Student: The target is a CobQ/CobB/MinD/ParA nucleotide binding domain-containing protein from Campylobacter, and its site is mostly helical, with adjoining loops. The binder is a nanobody.

Target sequence: MIITFSHPKGGVGKSLLAFNYSVYCEKRENPIIIDLDGQHSISNFNKLRVAKSSLKPLNIKTFSSIDELANFLNNVSENQKIIIDTGGFDSSFNRVALTFADKIITPVSDNPVELMRLYDFSQILKEISAAAGRELKALIVLNRIHVSLKNNIVKEQFANVDNFIFLKSIVRDRAKIKYSVTDGLSVFDEKKSLKDSKANSELKELFKEINKI

Starting nanobody: QVQLQESGGGLVQAGGSLRLSCTVSGRNRLLLTIGWFRQAAGKGREFVAAMRLSDGITYHTDSVKGRFTISKDSAKNTMYLQMNSLKPEDTAVYYCAHFVNLRSDLSDYIILNWGQGTQVTVSS

Tutor: Every structure and effect on binding here is computed, not measured. Numbering is sequential along each chain, without an antibody scheme, and all swaps are in the nanobody.

Student: Asn101, in the CDR3 loop, rests against target Ala131. With alanine in its place, is binding tightened or loosened?

Tutor: Tightened, the prediction suggests, making this the current lead. Ala101 only grazes target Ala131 and Ala132, while nanobody Leu112 gains contact with target Phe100. Shedding a polar amide beside alanines may help.

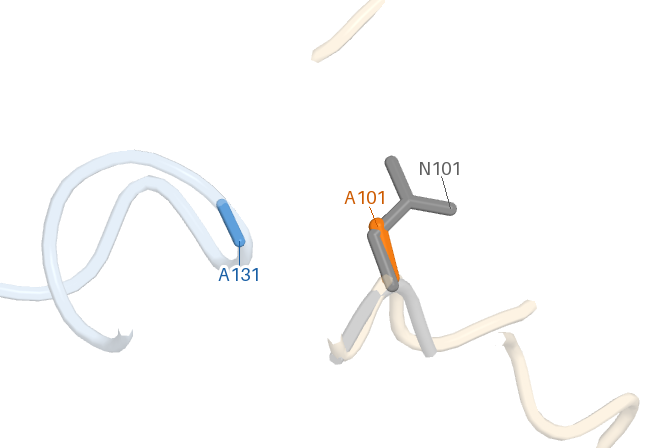
Alanine in place of Asn101 near target Ala131, with the old side chain gray, the new orange and the target blue. The close-ups each come from a single predicted structure, whose polar contacts are dashed; the text follows the consensus of the predictions, so the two can differ.

Student: In CDR3, Ser104 skims target Glu127, Ala130 and Ala131, and Asp108 hydrogen-bonds to target Ser92. Predict how tryptophan in place of Ser104, with serine in place of Asp108, affects complex formation.

Tutor: It is predicted to be unaffected, so the lead stays. Trp104 lies against target Ala131, while Ser108 loses the hydrogen bond. The effects could be small or could cancel.

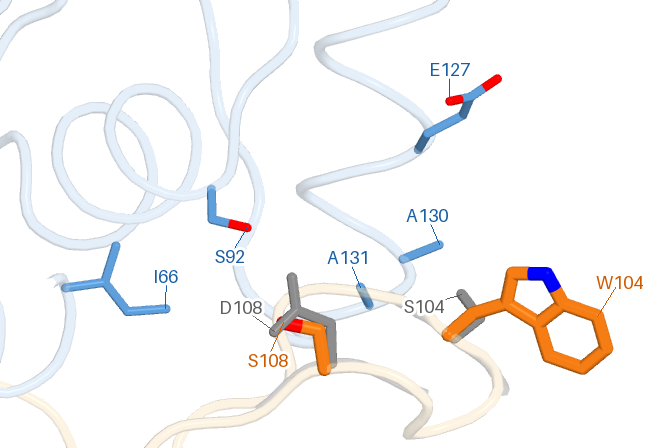
Tryptophan in place of Ser104 and serine in place of Asp108, with target Ser92 and Ala131.

Student: Arg103 in CDR3 sits near the target's like-charged Arg95. True or false: serine in its place would outperform the current lead.

Tutor: False, it is expected to underperform. Ser103 hardly reaches target Ala131, and nanobody Leu102 and Asp108 lose contacts. Arginine may help position the loop despite the repulsion.

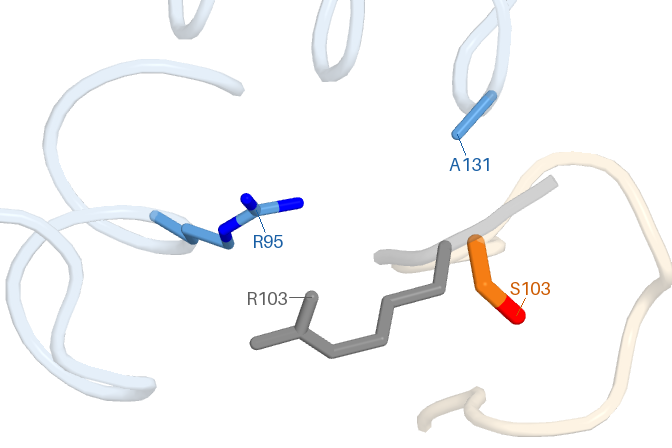
Serine in place of Arg103, with target Arg95 and Ala131.

Student: Ser54 in CDR2 touches target Gly133. Does alanine in its place tighten or loosen binding?

Tutor: Seemingly neither, as modelled, so serine stays. Ala54 just brushes that glycine, while nanobody Arg27 gains a salt bridge to target Glu78.

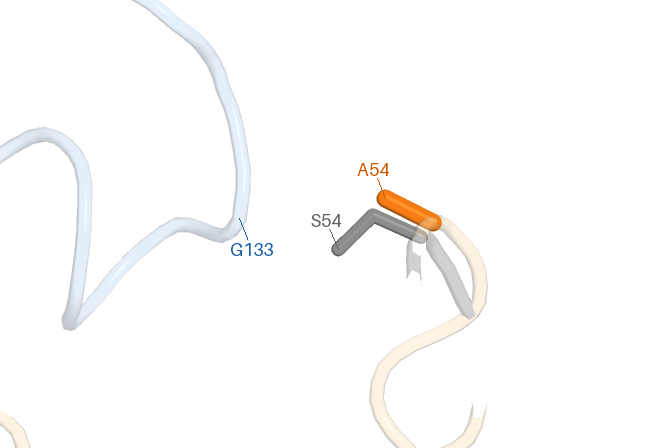
Alanine in place of Ser54, beside target Gly133.

Student: Predict the outcome of valine in place of Ser54, against the same glycine.

Tutor: Complex formation is predicted to be about the same, and the lead stands. Valine keeps the contact, so this position seems to tolerate several compact side chains.

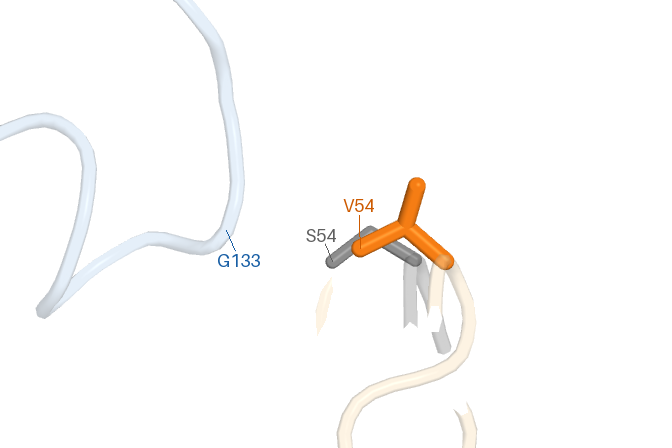
Valine in place of Ser54, beside target Gly133.

Student: Arg29 in CDR1 touches target Ile2, salt-bridges to Asp102 and hydrogen-bonds to the target backbone. True or false: glycine in its place would beat the current lead.

Tutor: False, predicted binding is weaker. Gly29 makes no lasting contact, and nanobody Asn28 and Leu30 lose theirs, suggesting that arginine anchors the loop.

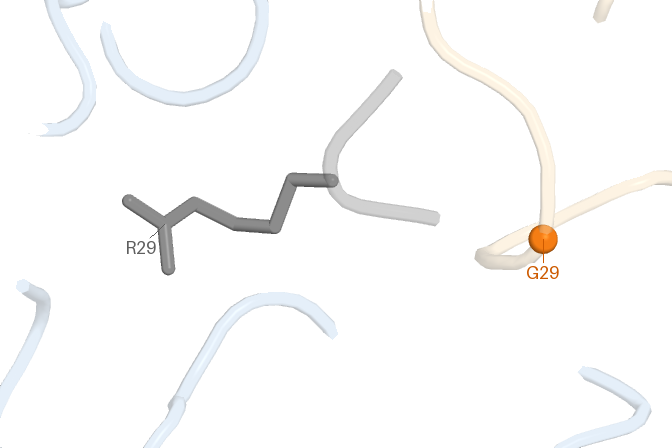
Glycine in place of Arg29, with the old binder overlaid on the new pose.

Student: Leu32 in CDR1 grazes target Thr99, Ala132, Gly133 and Arg134. With phenylalanine in its place, is binding tightened or loosened?

Tutor: Tightened, by the look of the model, and this becomes the current lead. The ring settles against target Thr99, Phe100 and Ala132, probably filling a largely nonpolar space that leucine leaves open.

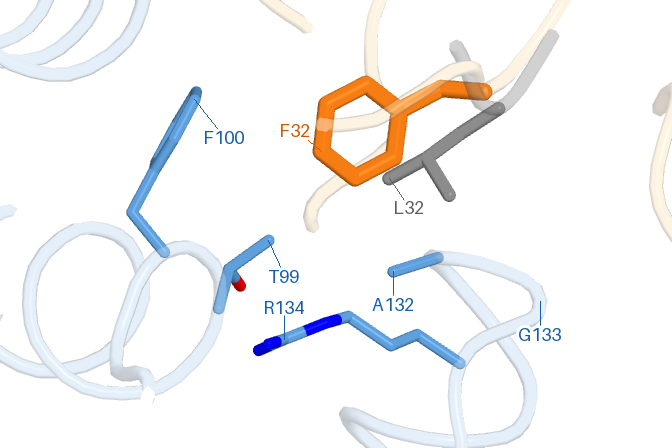
Phenylalanine in place of Leu32, with target Thr99, Phe100 and Ala132.

Student: In CDR3, Val100 touches target Phe100, and Ile110 touches target Ile66, Asp67 and Ala70. Predict the outcome of alanine in place of Val100 plus valine in place of Ile110.

Tutor: Complex formation is predicted to be favoured, and both swaps carry forward. The smaller residues keep those contacts except Asp67. They may fit more comfortably against the helices, though neither can be credited alone.

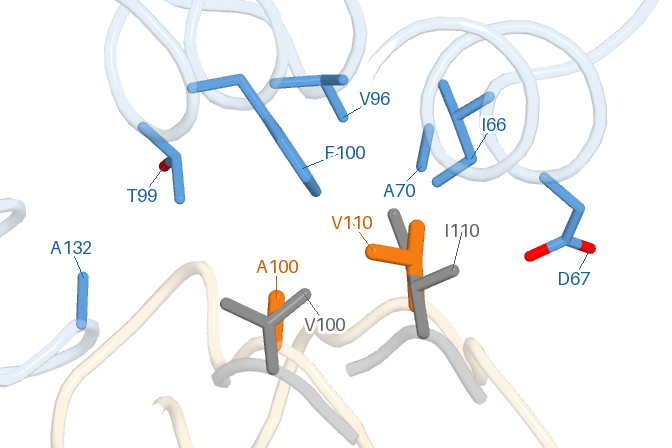
Alanine in place of Val100 and valine in place of Ile110, with target Ile66, Ala70 and Phe100.

Student: Leu102 in CDR3 lies against target Arg95 and Val96. True or false: arginine in its place would outperform the current lead.

Tutor: False, it is predicted to fall far behind. Arg102 keeps those contacts, but nanobody Arg103, Asp108 and Val110 each lose an interaction. Extra positive charge beside target Arg95 plausibly unsettles the loop.

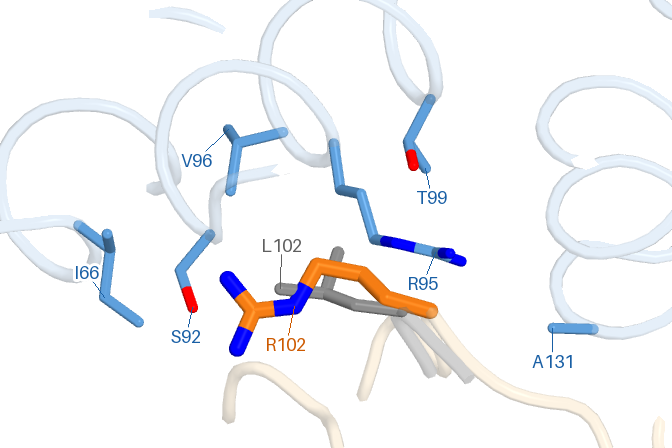
Arginine in place of Leu102, with target Arg95 and Val96.

Student: Ser104 still skims target Glu127, Ala130 and Ala131. Does glutamine in its place tighten or loosen binding?

Tutor: Neither, as computed, so serine remains. Glutamine leans on both alanines, but added contact here apparently buys little.

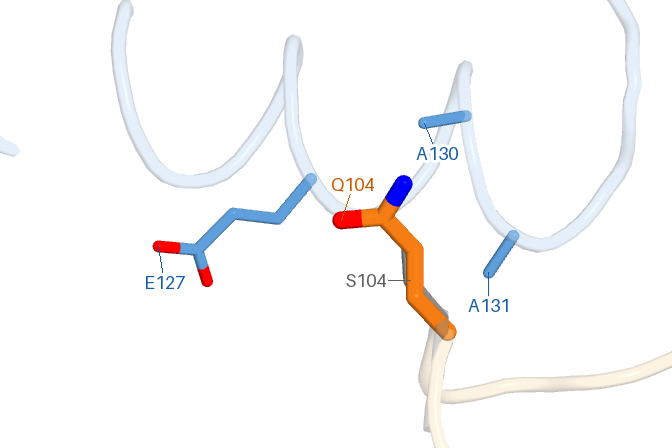
Glutamine in place of Ser104, with target Glu127, Ala130 and Ala131.

Student: Ala101 now rests on target Ala131. Predict the outcome of proline in its place.

Tutor: Complex formation is expected to be unaffected, leaving the lead unchanged. Proline keeps that contact, consistent with compact nonpolar residues suiting this spot.

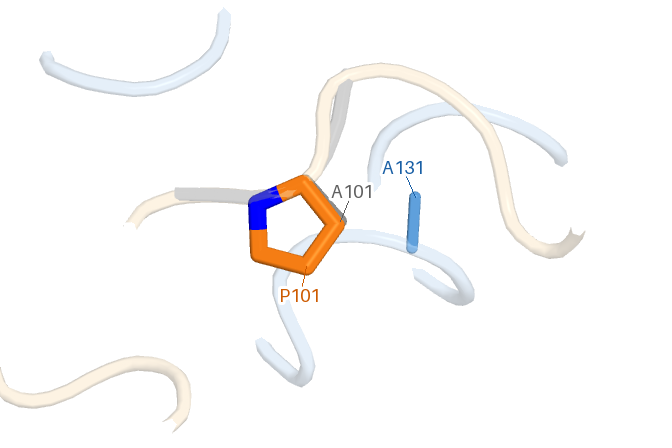
Proline in place of Ala101, beside target Ala131.

Student: Tyr59 in CDR2 has no stable target contact, while Leu112 in CDR3 touches target Asn74. True or false: phenylalanine in place of Tyr59 with arginine in place of Leu112 would beat the current lead.

Tutor: False, predicted binding is far weaker. Phe59 stays unengaged. Arg112 reaches target Phe100 and hydrogen-bonds to target Asn74, which loses its bond to nanobody Asn28. Competition for that asparagine may hurt, but neither swap is isolated.

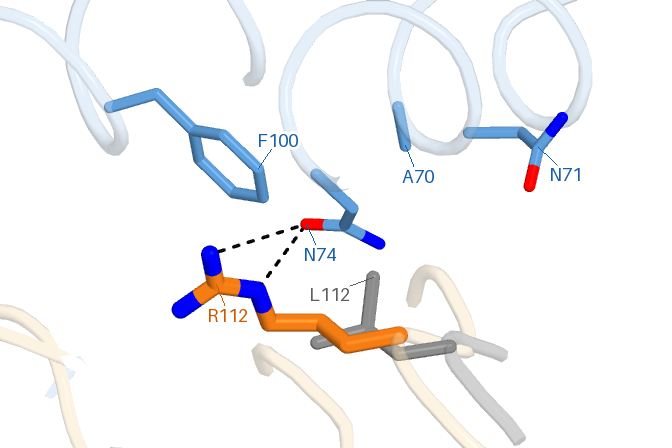
Arginine in place of Leu112, with target Asn74 and Phe100.

Student: Arg29 now forms salt bridges with target Glu78 and Asp102. With histidine in its place, is binding tightened or loosened?

Tutor: Loosened, going by the prediction. His29 holds no steady contact, probably being too short and too seldom charged to bridge those acids.

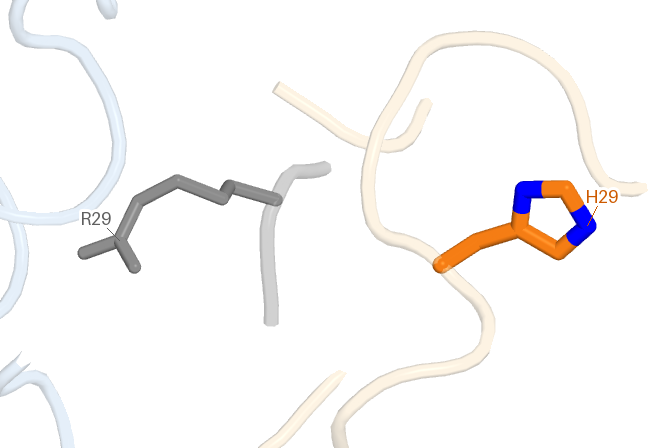
Histidine in place of Arg29, with the old binder overlaid on the new pose.

Student: Predict the outcome of proline in place of that salt-bridging Arg29, plus tryptophan in place of Leu112, which touches target Asn74.

Tutor: Complex formation is predicted to be strongly disfavoured. Trp112 spreads across target Ala70, Asn71, Asn74 and Phe100, but Pro29 finds no partner. Losing the salt bridges is a likely cause, though tryptophan may contribute.

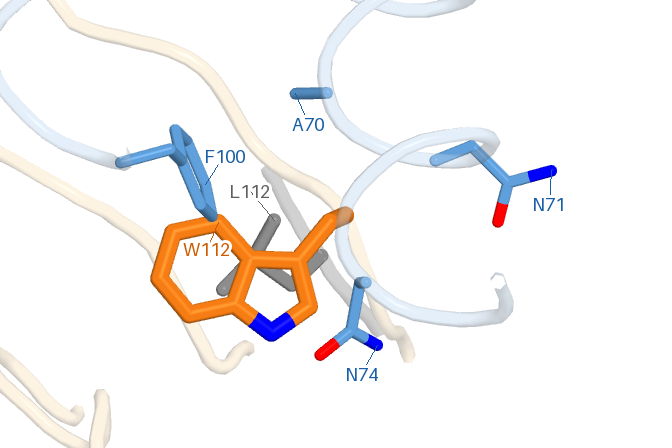
Tryptophan in place of Leu112, with target Ala70, Asn71, Asn74 and Phe100.

Student: Tyr59 still lacks a steady target contact. True or false: valine in its place would outperform the current lead.

Tutor: False, it is expected to underperform. Val59 is equally unengaged, and the contacts don't explain the drop.

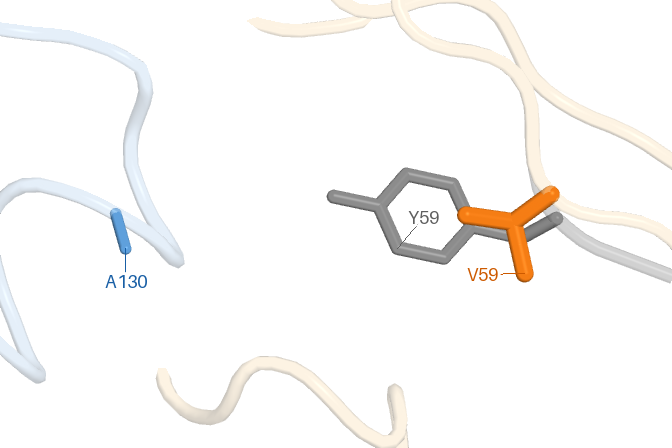
Valine in place of Tyr59, with target Ala130.

Student: Which design comes out best?

Tutor: The one carrying Phe32, Ala100, Ala101 and Val110. It is predicted to bind far better than the start, with a confidently modelled interface.

Its sequence: QVQLQESGGGLVQAGGSLRLSCTVSGRNRLLFTIGWFRQAAGKGREFVAAMRLSDGITYHTDSVKGRFTISKDSAKNTMYLQMNSLKPEDTAVYYCAHFAALRSDLSDYVILNWGQGTQVTVSS

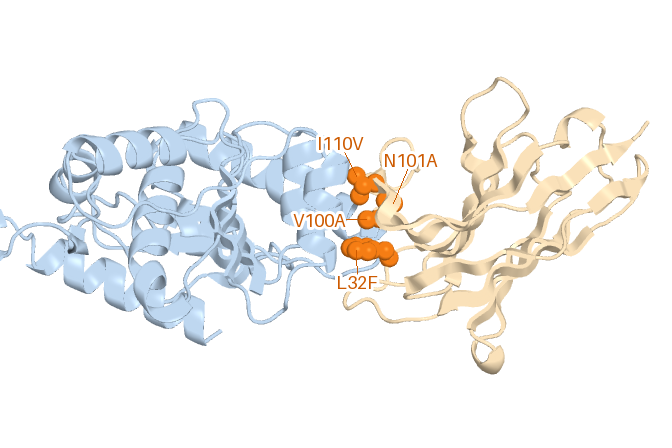
The final complex, target pale blue and nanobody pale orange, with changed side chains as orange spheres.

Student: What does this target want from a binder?

Tutor: The predictions favour arginine at nanobody position 29, facing target Glu78 and Asp102, and an aromatic ring at 32 against target Thr99, Phe100 and Ala132. In CDR3 they favour compact nonpolar residues at 101 and, judged as a pair, at 100 and 110, with Leu102 and Arg103 kept beside target Arg95. Nanobody positions 54 and 104 look tolerant.

They argue against replacing Arg29, shrinking Arg103 to serine, adding positive charge at 102 or putting valine at 59. Leucine is the safer choice at 112, since larger residues there appear only in paired swaps that fare poorly despite their added contacts.